Editing a minibinder against a DUF3151 domain-containing protein

The target, a DUF3151 domain-containing protein from Actinomycetes: MTGENLLGVPPTLLSSDEVGESLSANPTGDAPQSAELEALVRRHPTSSLVWALLSDRAFEAGQILPSYAYARVGYHRGLDALRKGGWRGQGPVPWSHEPNRGVLRSLYALRRAAGAIGENDEVVRLTEFLNGADATAAEAIENEQYAADPATPASSAAPSERL

The starting binder, 76 residues long: MTEDERKLAVARAAFRRVLAEVARSPPPDPDDYEDTLEAIHIVLRRELESDESRAEHDAEFDDIHRDLRARIRRRR

The site is mostly helical. On the target, W51, L65, P66, Y68, A69, Y70 and V73 offer nonpolar surface, with charged residues such as E38, R77, D80, R83 and E119 nearby. The binder meets it mainly with its first two helices.

Every structure and outcome here is a computed prediction, and none comes from an assay. Each trial edits the binder and is compared with the baseline, the best design so far.

Q: Would R17K+V22E+V43L be expected to raise or lower binding?

A: Lower it greatly, most likely. In the baseline, R17 on the binder's first helix forms a salt bridge with target E38, hydrogen-bonds to Y70 and lies against W51. Binder V22 grazes target R77, and binder V43 rests on target Y68 and I117. Lysine keeps the charge but lacks arginine's flat, hydrogen-bonding tip, which may matter. The variant has no reliable pose, so its new contacts are unknown.

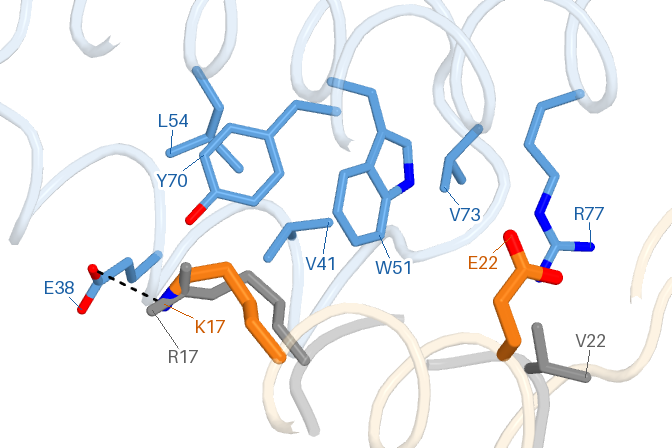
R17K and V22E near target E38, W51, Y70 and R77, with old side chains gray, new ones orange and target residues blue. These views use one predicted model apiece and draw its polar contacts as dashes; only those that persist from model to model count as bonds in the text.

Q: What does R17E+V43N+L48A do to the predicted strength of the complex?

A: It weakens it, and the binder's placement becomes uncertain. Binder E17 would bring a negative charge toward target E38, and binder N43 a polar group toward target Y68 and I117. Either could cost. Binder L48, in a loop, has no lasting target contact to lose.

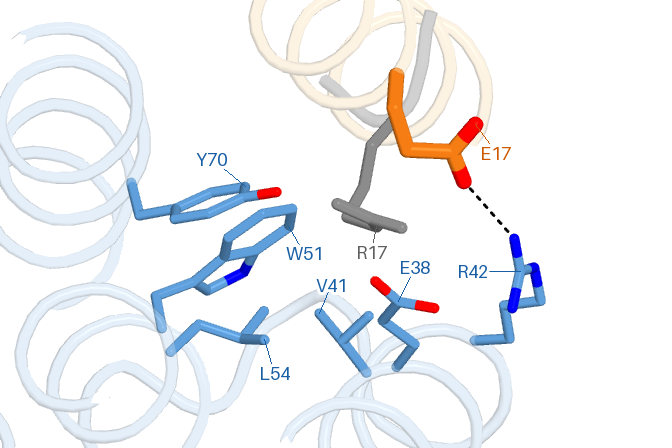
R17E with target E38, W51 and Y70.

Q: Does R17K+D32N+E47D leave the target more firmly bound in the model?

A: No, far less firmly, with no dependable pose. On the binder's second helix, D32 pairs with target R83 while sitting near the like-charged D80, so asparagine would remove both an attraction and a repulsion. Binder E47 touches target L65, which the shorter aspartate may miss. R17K is present too, so the blame cannot be divided.

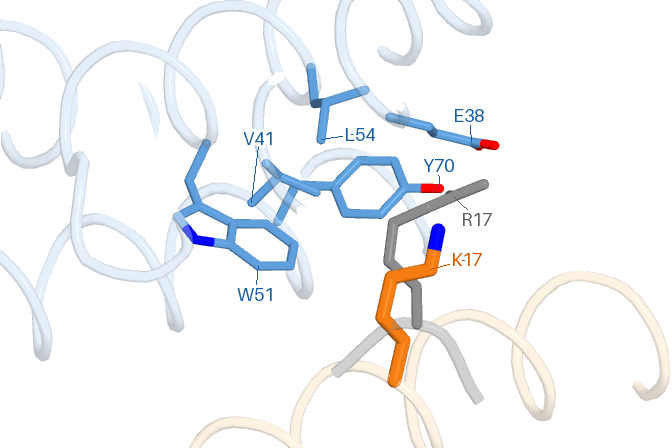
R17K with target E38, W51 and Y70.

Q: Does R17F+Y33F+A39V hurt or help predicted binding?

A: It hurts badly, and no clear arrangement emerges. Phenylalanine at binder position 17 cannot pair with target E38. At position 33, it lacks the hydroxyl that presumably bonds to target R77. A39V adds bulk where the binder meets target R72.

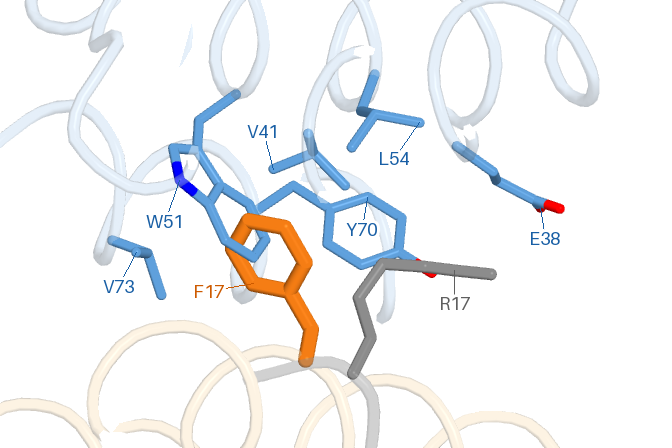
R17F, laid onto the baseline's pose, with target E38, W51 and Y70.

Q: Should we expect E21R to raise or lower binding?

A: Lower it sharply, most likely. Binder E21, on the first helix, lies against target V41, R42 and W51 and has a backbone hydrogen bond to R77. A longer, positive side chain between target arginines plausibly suits neither the space nor the charge, though the model cannot place the variant well enough to tell.

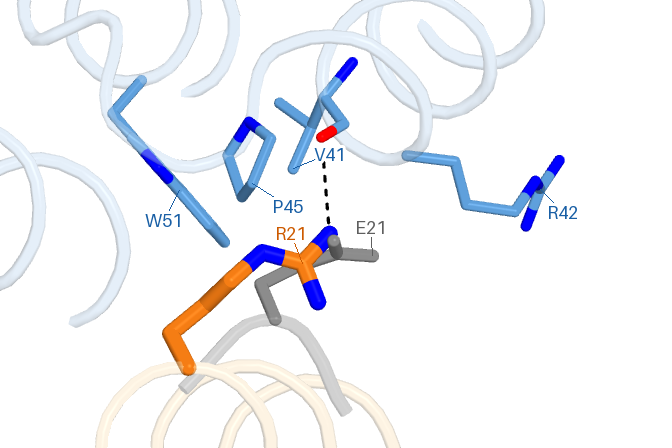
E21R with target V41, R42, P45 and W51.

Q: What does Y33N+T36N+R46F do to the modelled complex?

A: It weakens it greatly, leaving the pose unresolved. All three positions make polar contacts from the binder's second helix: Y33 with target R77, T36 with target H76, and R46 with target E119 and the backbone of I117. Asparagines may not reproduce that geometry, and phenylalanine cannot form a salt bridge.

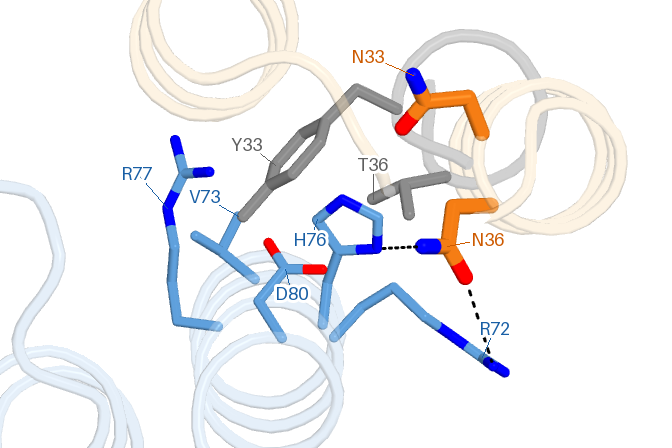
T36N and Y33N with target R72, H76 and R77.

Q: Is the target predicted to be held more firmly with R17K+L44K+E47R?

A: No, much less firmly, and the docking is unreliable. Binder L44 and E47 both touch target L65. Positive charges on that greasy patch may be unwelcome, though R17K again clouds the cause.

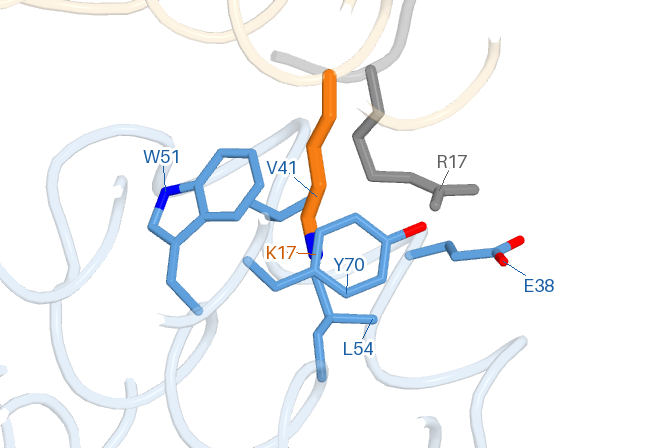
R17K, laid onto the baseline's pose, with target E38, W51 and Y70.

Q: Does V18M hurt or help the binder's expected hold?

A: It hurts. Binder V18, on the first helix, nestles against target W51 and V73, whereas the methionine variant finds no settled position. Both side chains are nonpolar, so the likelier problem is shape: this spot may have room only for something compact.

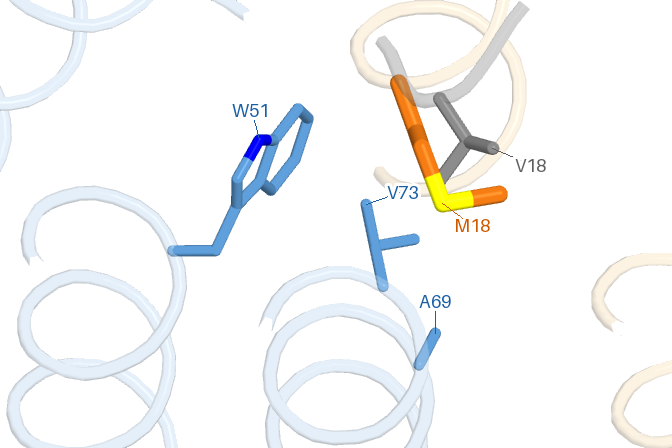
V18M with target W51, A69 and V73.

Q: Is E21F expected to raise or lower binding?

A: Lower it, by a wide margin, with no trustworthy pose. A ring might seem a good neighbor for target V41 and W51. Yet phenylalanine and arginine each fare poorly as lone edits at binder position 21, suggesting that the site favors glutamate's smaller size, its negative charge, or both.

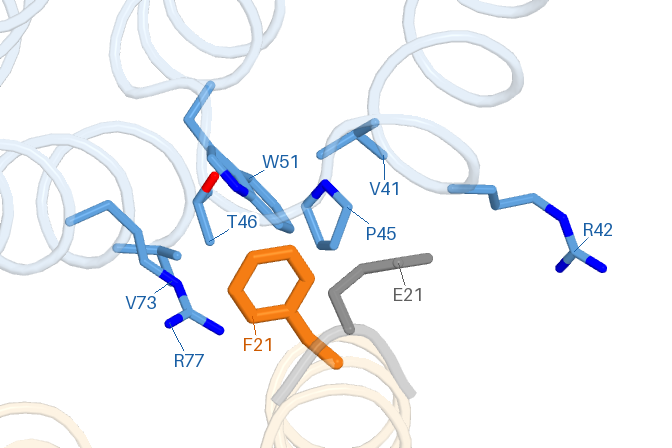
E21F with target V41, R42, W51 and R77.

Q: What does F61V do to the computed strength of the complex?

A: It strengthens it, and this becomes the baseline. Position 61, on the binder's third helix, has no regular target contact before or after. Elsewhere, binder V18 gains target A69, while binder R17 leaves target W51 and binder T36 leaves target R72. These shifts do not explain the gain; perhaps the binder's helices settle differently.

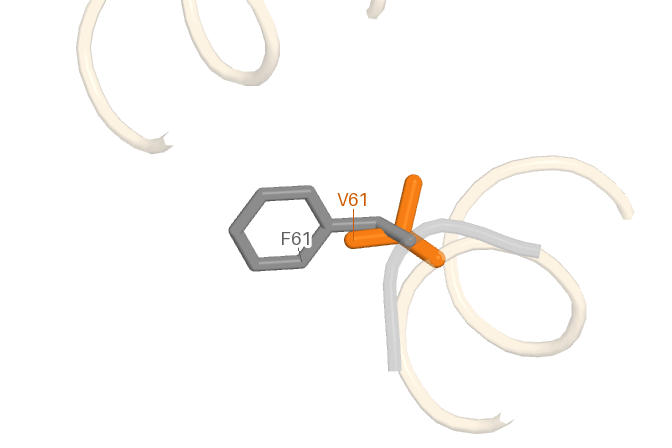
F61V, with no target residue close enough to be drawn.

Q: Does A14F+S25Y+P28K give a firmer predicted grip?

A: No, a far looser one, without a credible pose. Binder A14 sits against target P66 and Y70, and binder S25, in a loop, touches target P45 and bonds through its backbone to R77. Large rings could crowd either spot. Binder P28 only skims target D80, but replacing it may loosen the loop.

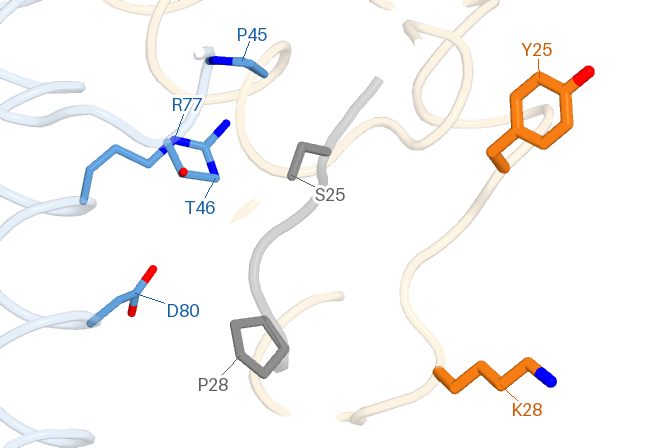
S25Y and P28K, laid onto the baseline's pose, with target P45, R77 and D80.

Q: Does A11K+V43I+L44A hurt or help binding in the model?

A: It hurts severely, and the placement is in doubt. Binder A11 and L44 both meet target L65, so the edits add charge beside that leucine while stripping away nonpolar cover. V43I also enlarges the binder residue facing target Y68 and I117. Any of these could contribute.

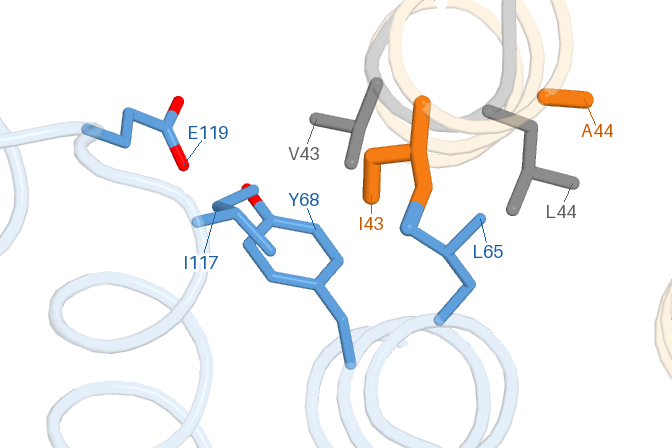
V43I and L44A with target L65, Y68 and I117.

Q: Would R17K+A23E+E56R be expected to raise or lower binding?

A: Lower it steeply, most likely, with no firm pose. Neither A23 nor E56 of the binder steadily touches the target, so suspicion falls on binder R17 and its bonds to target E38 and Y70. The other edits could still disturb the binder's fold.

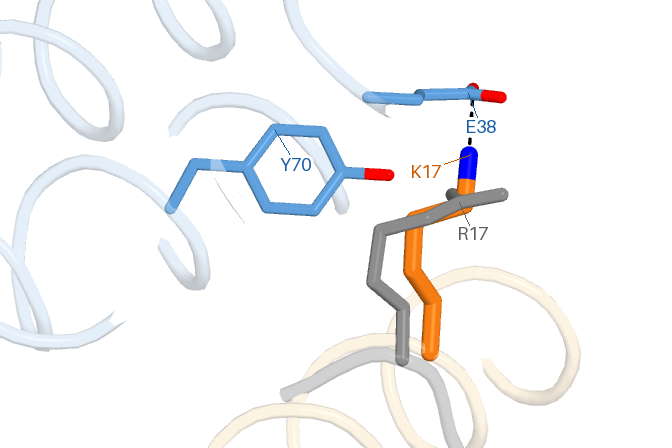
R17K with target E38 and Y70.

Q: What does V10A+L19A+E47Q do to the predicted complex?

A: It strengthens it greatly, and all three edits join the baseline. Binder Q47 keeps glutamate's contact with target L65, reaches I117 and hydrogen-bonds to its backbone. Glutamine can donate such a bond, as charged glutamate cannot, and it sheds a negative charge near target E119. That is a plausible cause, though not an isolated one.

Binder A10 keeps target P66 but loses Q63, and position 19 stays out of contact. Binder V43 trades target I117 for E119, binder R46 gives up its bond to target I117, and binder A14 leaves target Y70.

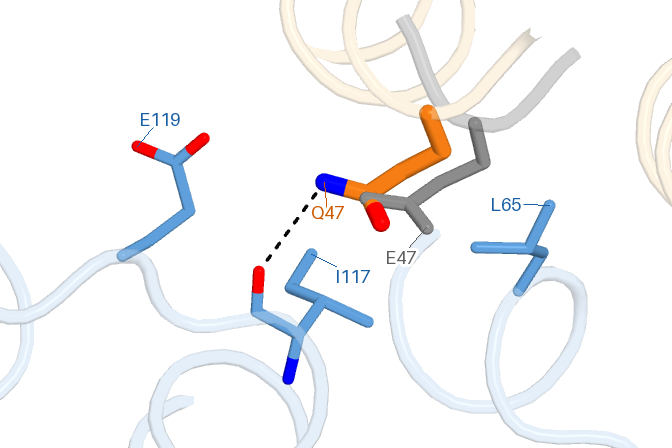
E47Q with target L65, I117 and E119.

Q: Does R17M+P27D+R46L leave the target more tightly bound, as modelled?

A: No, far less tightly, and the pose is uncertain. Uncharged replacements for binder R17 and R46 forfeit the salt bridges to target E38 and E119, a likely cost. Binder P27 only brushes target R77 and D80.

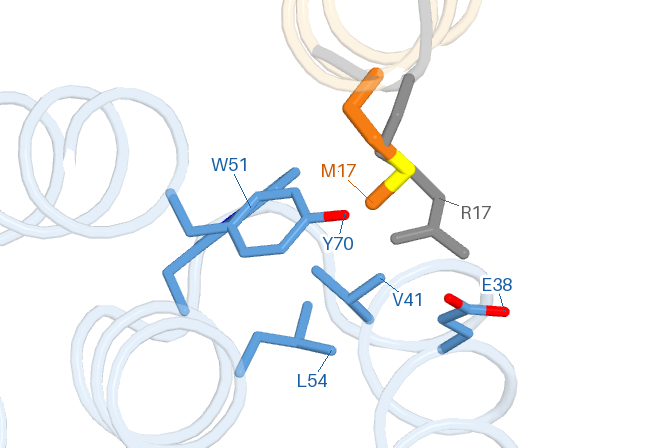
R17M with target E38, W51 and Y70.

Q: Does K7M+E21F+V43F hurt or help predicted binding?

A: It hurts greatly, leaving no convincing pose. Binder K7 touches target L65, E21 touches target W51, and V43 touches target Y68 and E119. E21F, unfavorable alone on an earlier baseline, may suffice to explain the drop, so we learn little about its companions.

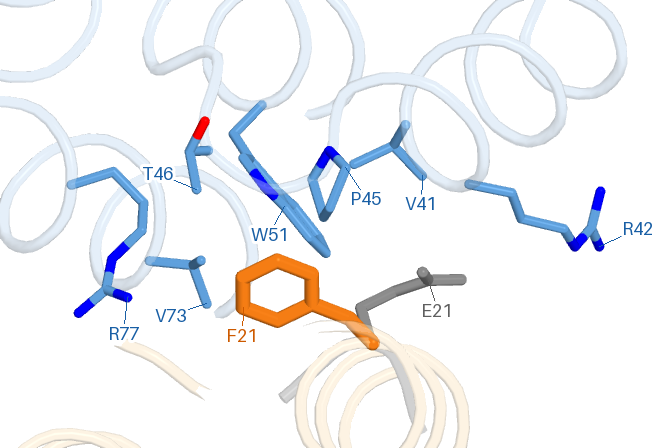
E21F with target V41, W51 and R77.

Q: Should V22L+R54K+H57F be expected to raise or lower binding?

A: Raise it, most likely, and the baseline takes all three edits. Binder L22 just reaches target V73 and R77, where valine had no steady contact. Positions 54 and 57, on the binder's third helix, stay clear of the target. Binder R17 gains target L54, and binder L44 gains target Y68. A snugger nonpolar fit may be responsible, but no single edit earns the credit.

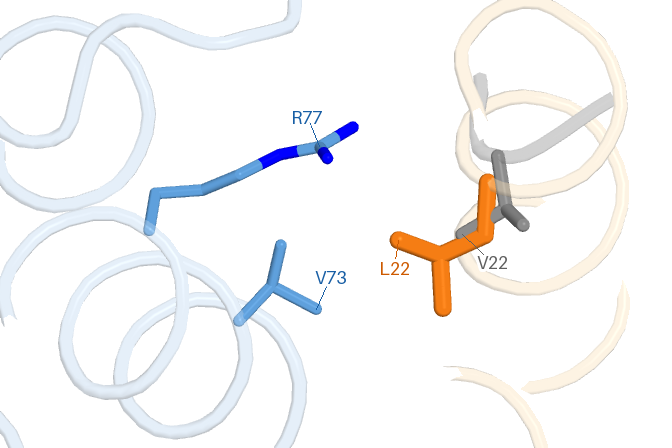
V22L with target V73 and R77.

Q: What does P26N+L44F+R46E do to the computed strength of the complex?

A: It weakens it. Binder F44 keeps leucine's contacts with target L65 and Y68, but E46 loses the salt bridge to target E119, and N26 loses a glancing touch on target R77. Binder K7, A10 and R17 part from target L65, P66 and L54, respectively. Binder D32 gains a salt bridge with target R77 and binder T36 reaches target V73, while binder R24 nears the like-charged target R42. The charge reversal at 46 is a reasonable suspect, though never tested alone.

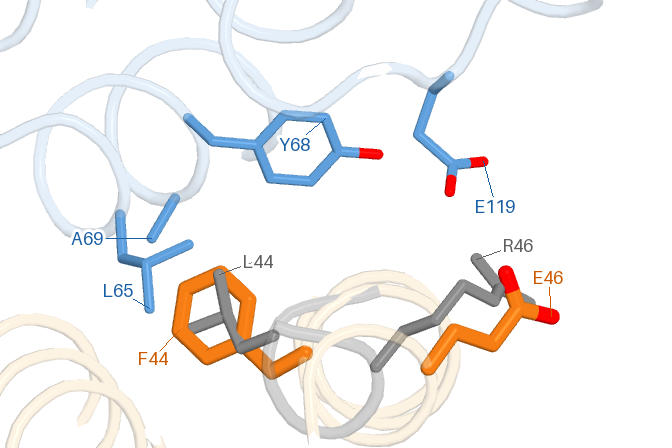
L44F and R46E with target L65, Y68 and E119.

The best design overall carries V10A+L19A+V22L+E47Q+R54K+H57F+F61V. It is predicted to bind far better than the start, with a confidently modelled interface.

Its sequence: MTEDERKLAAARAAFRRVAAELARSPPPDPDDYEDTLEAIHIVLRRQLESDESKAEFDAEVDDIHRDLRARIRRRR

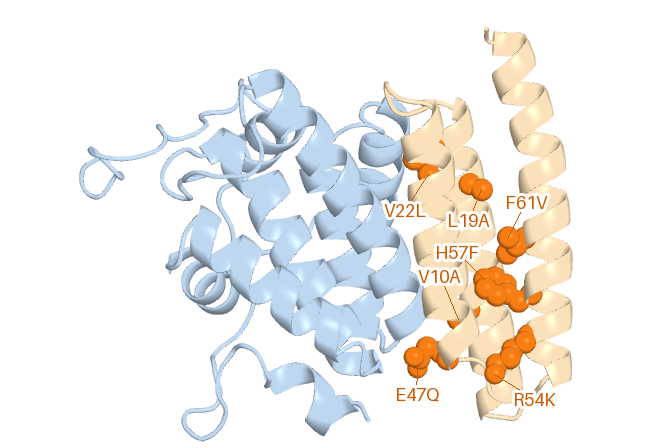
The whole final complex, with the target pale blue, the binder pale orange and side chains that differ from the start as orange spheres.

What does this target want? The predictions favor a close nonpolar fit: small binder residues at 10 and 14 against target P66, compact V18 against target A69, Y70 and V73, and binder I40, V43 and L44 along target L65, Y68, A69 and R72.

Around that core, they favor binder R17 paired with target E38, R46 with target E119, D32 with target R83, E21 beside target W51, and Q47 bonding to the target's I117 backbone. The evidence is most direct for V18 and E21, each replaced alone. Every variant lacking R17 fares worse, even with lysine, though always alongside other edits.

The predictions disfavor methionine at binder position 18 and arginine or phenylalanine at 21. More tentatively, they advise against breaking the salt bridges, adding rings at 14 and 25, or putting new positive charges beside target L65. They also favor attention to positions off the interface, where valine at 61 outperforms phenylalanine.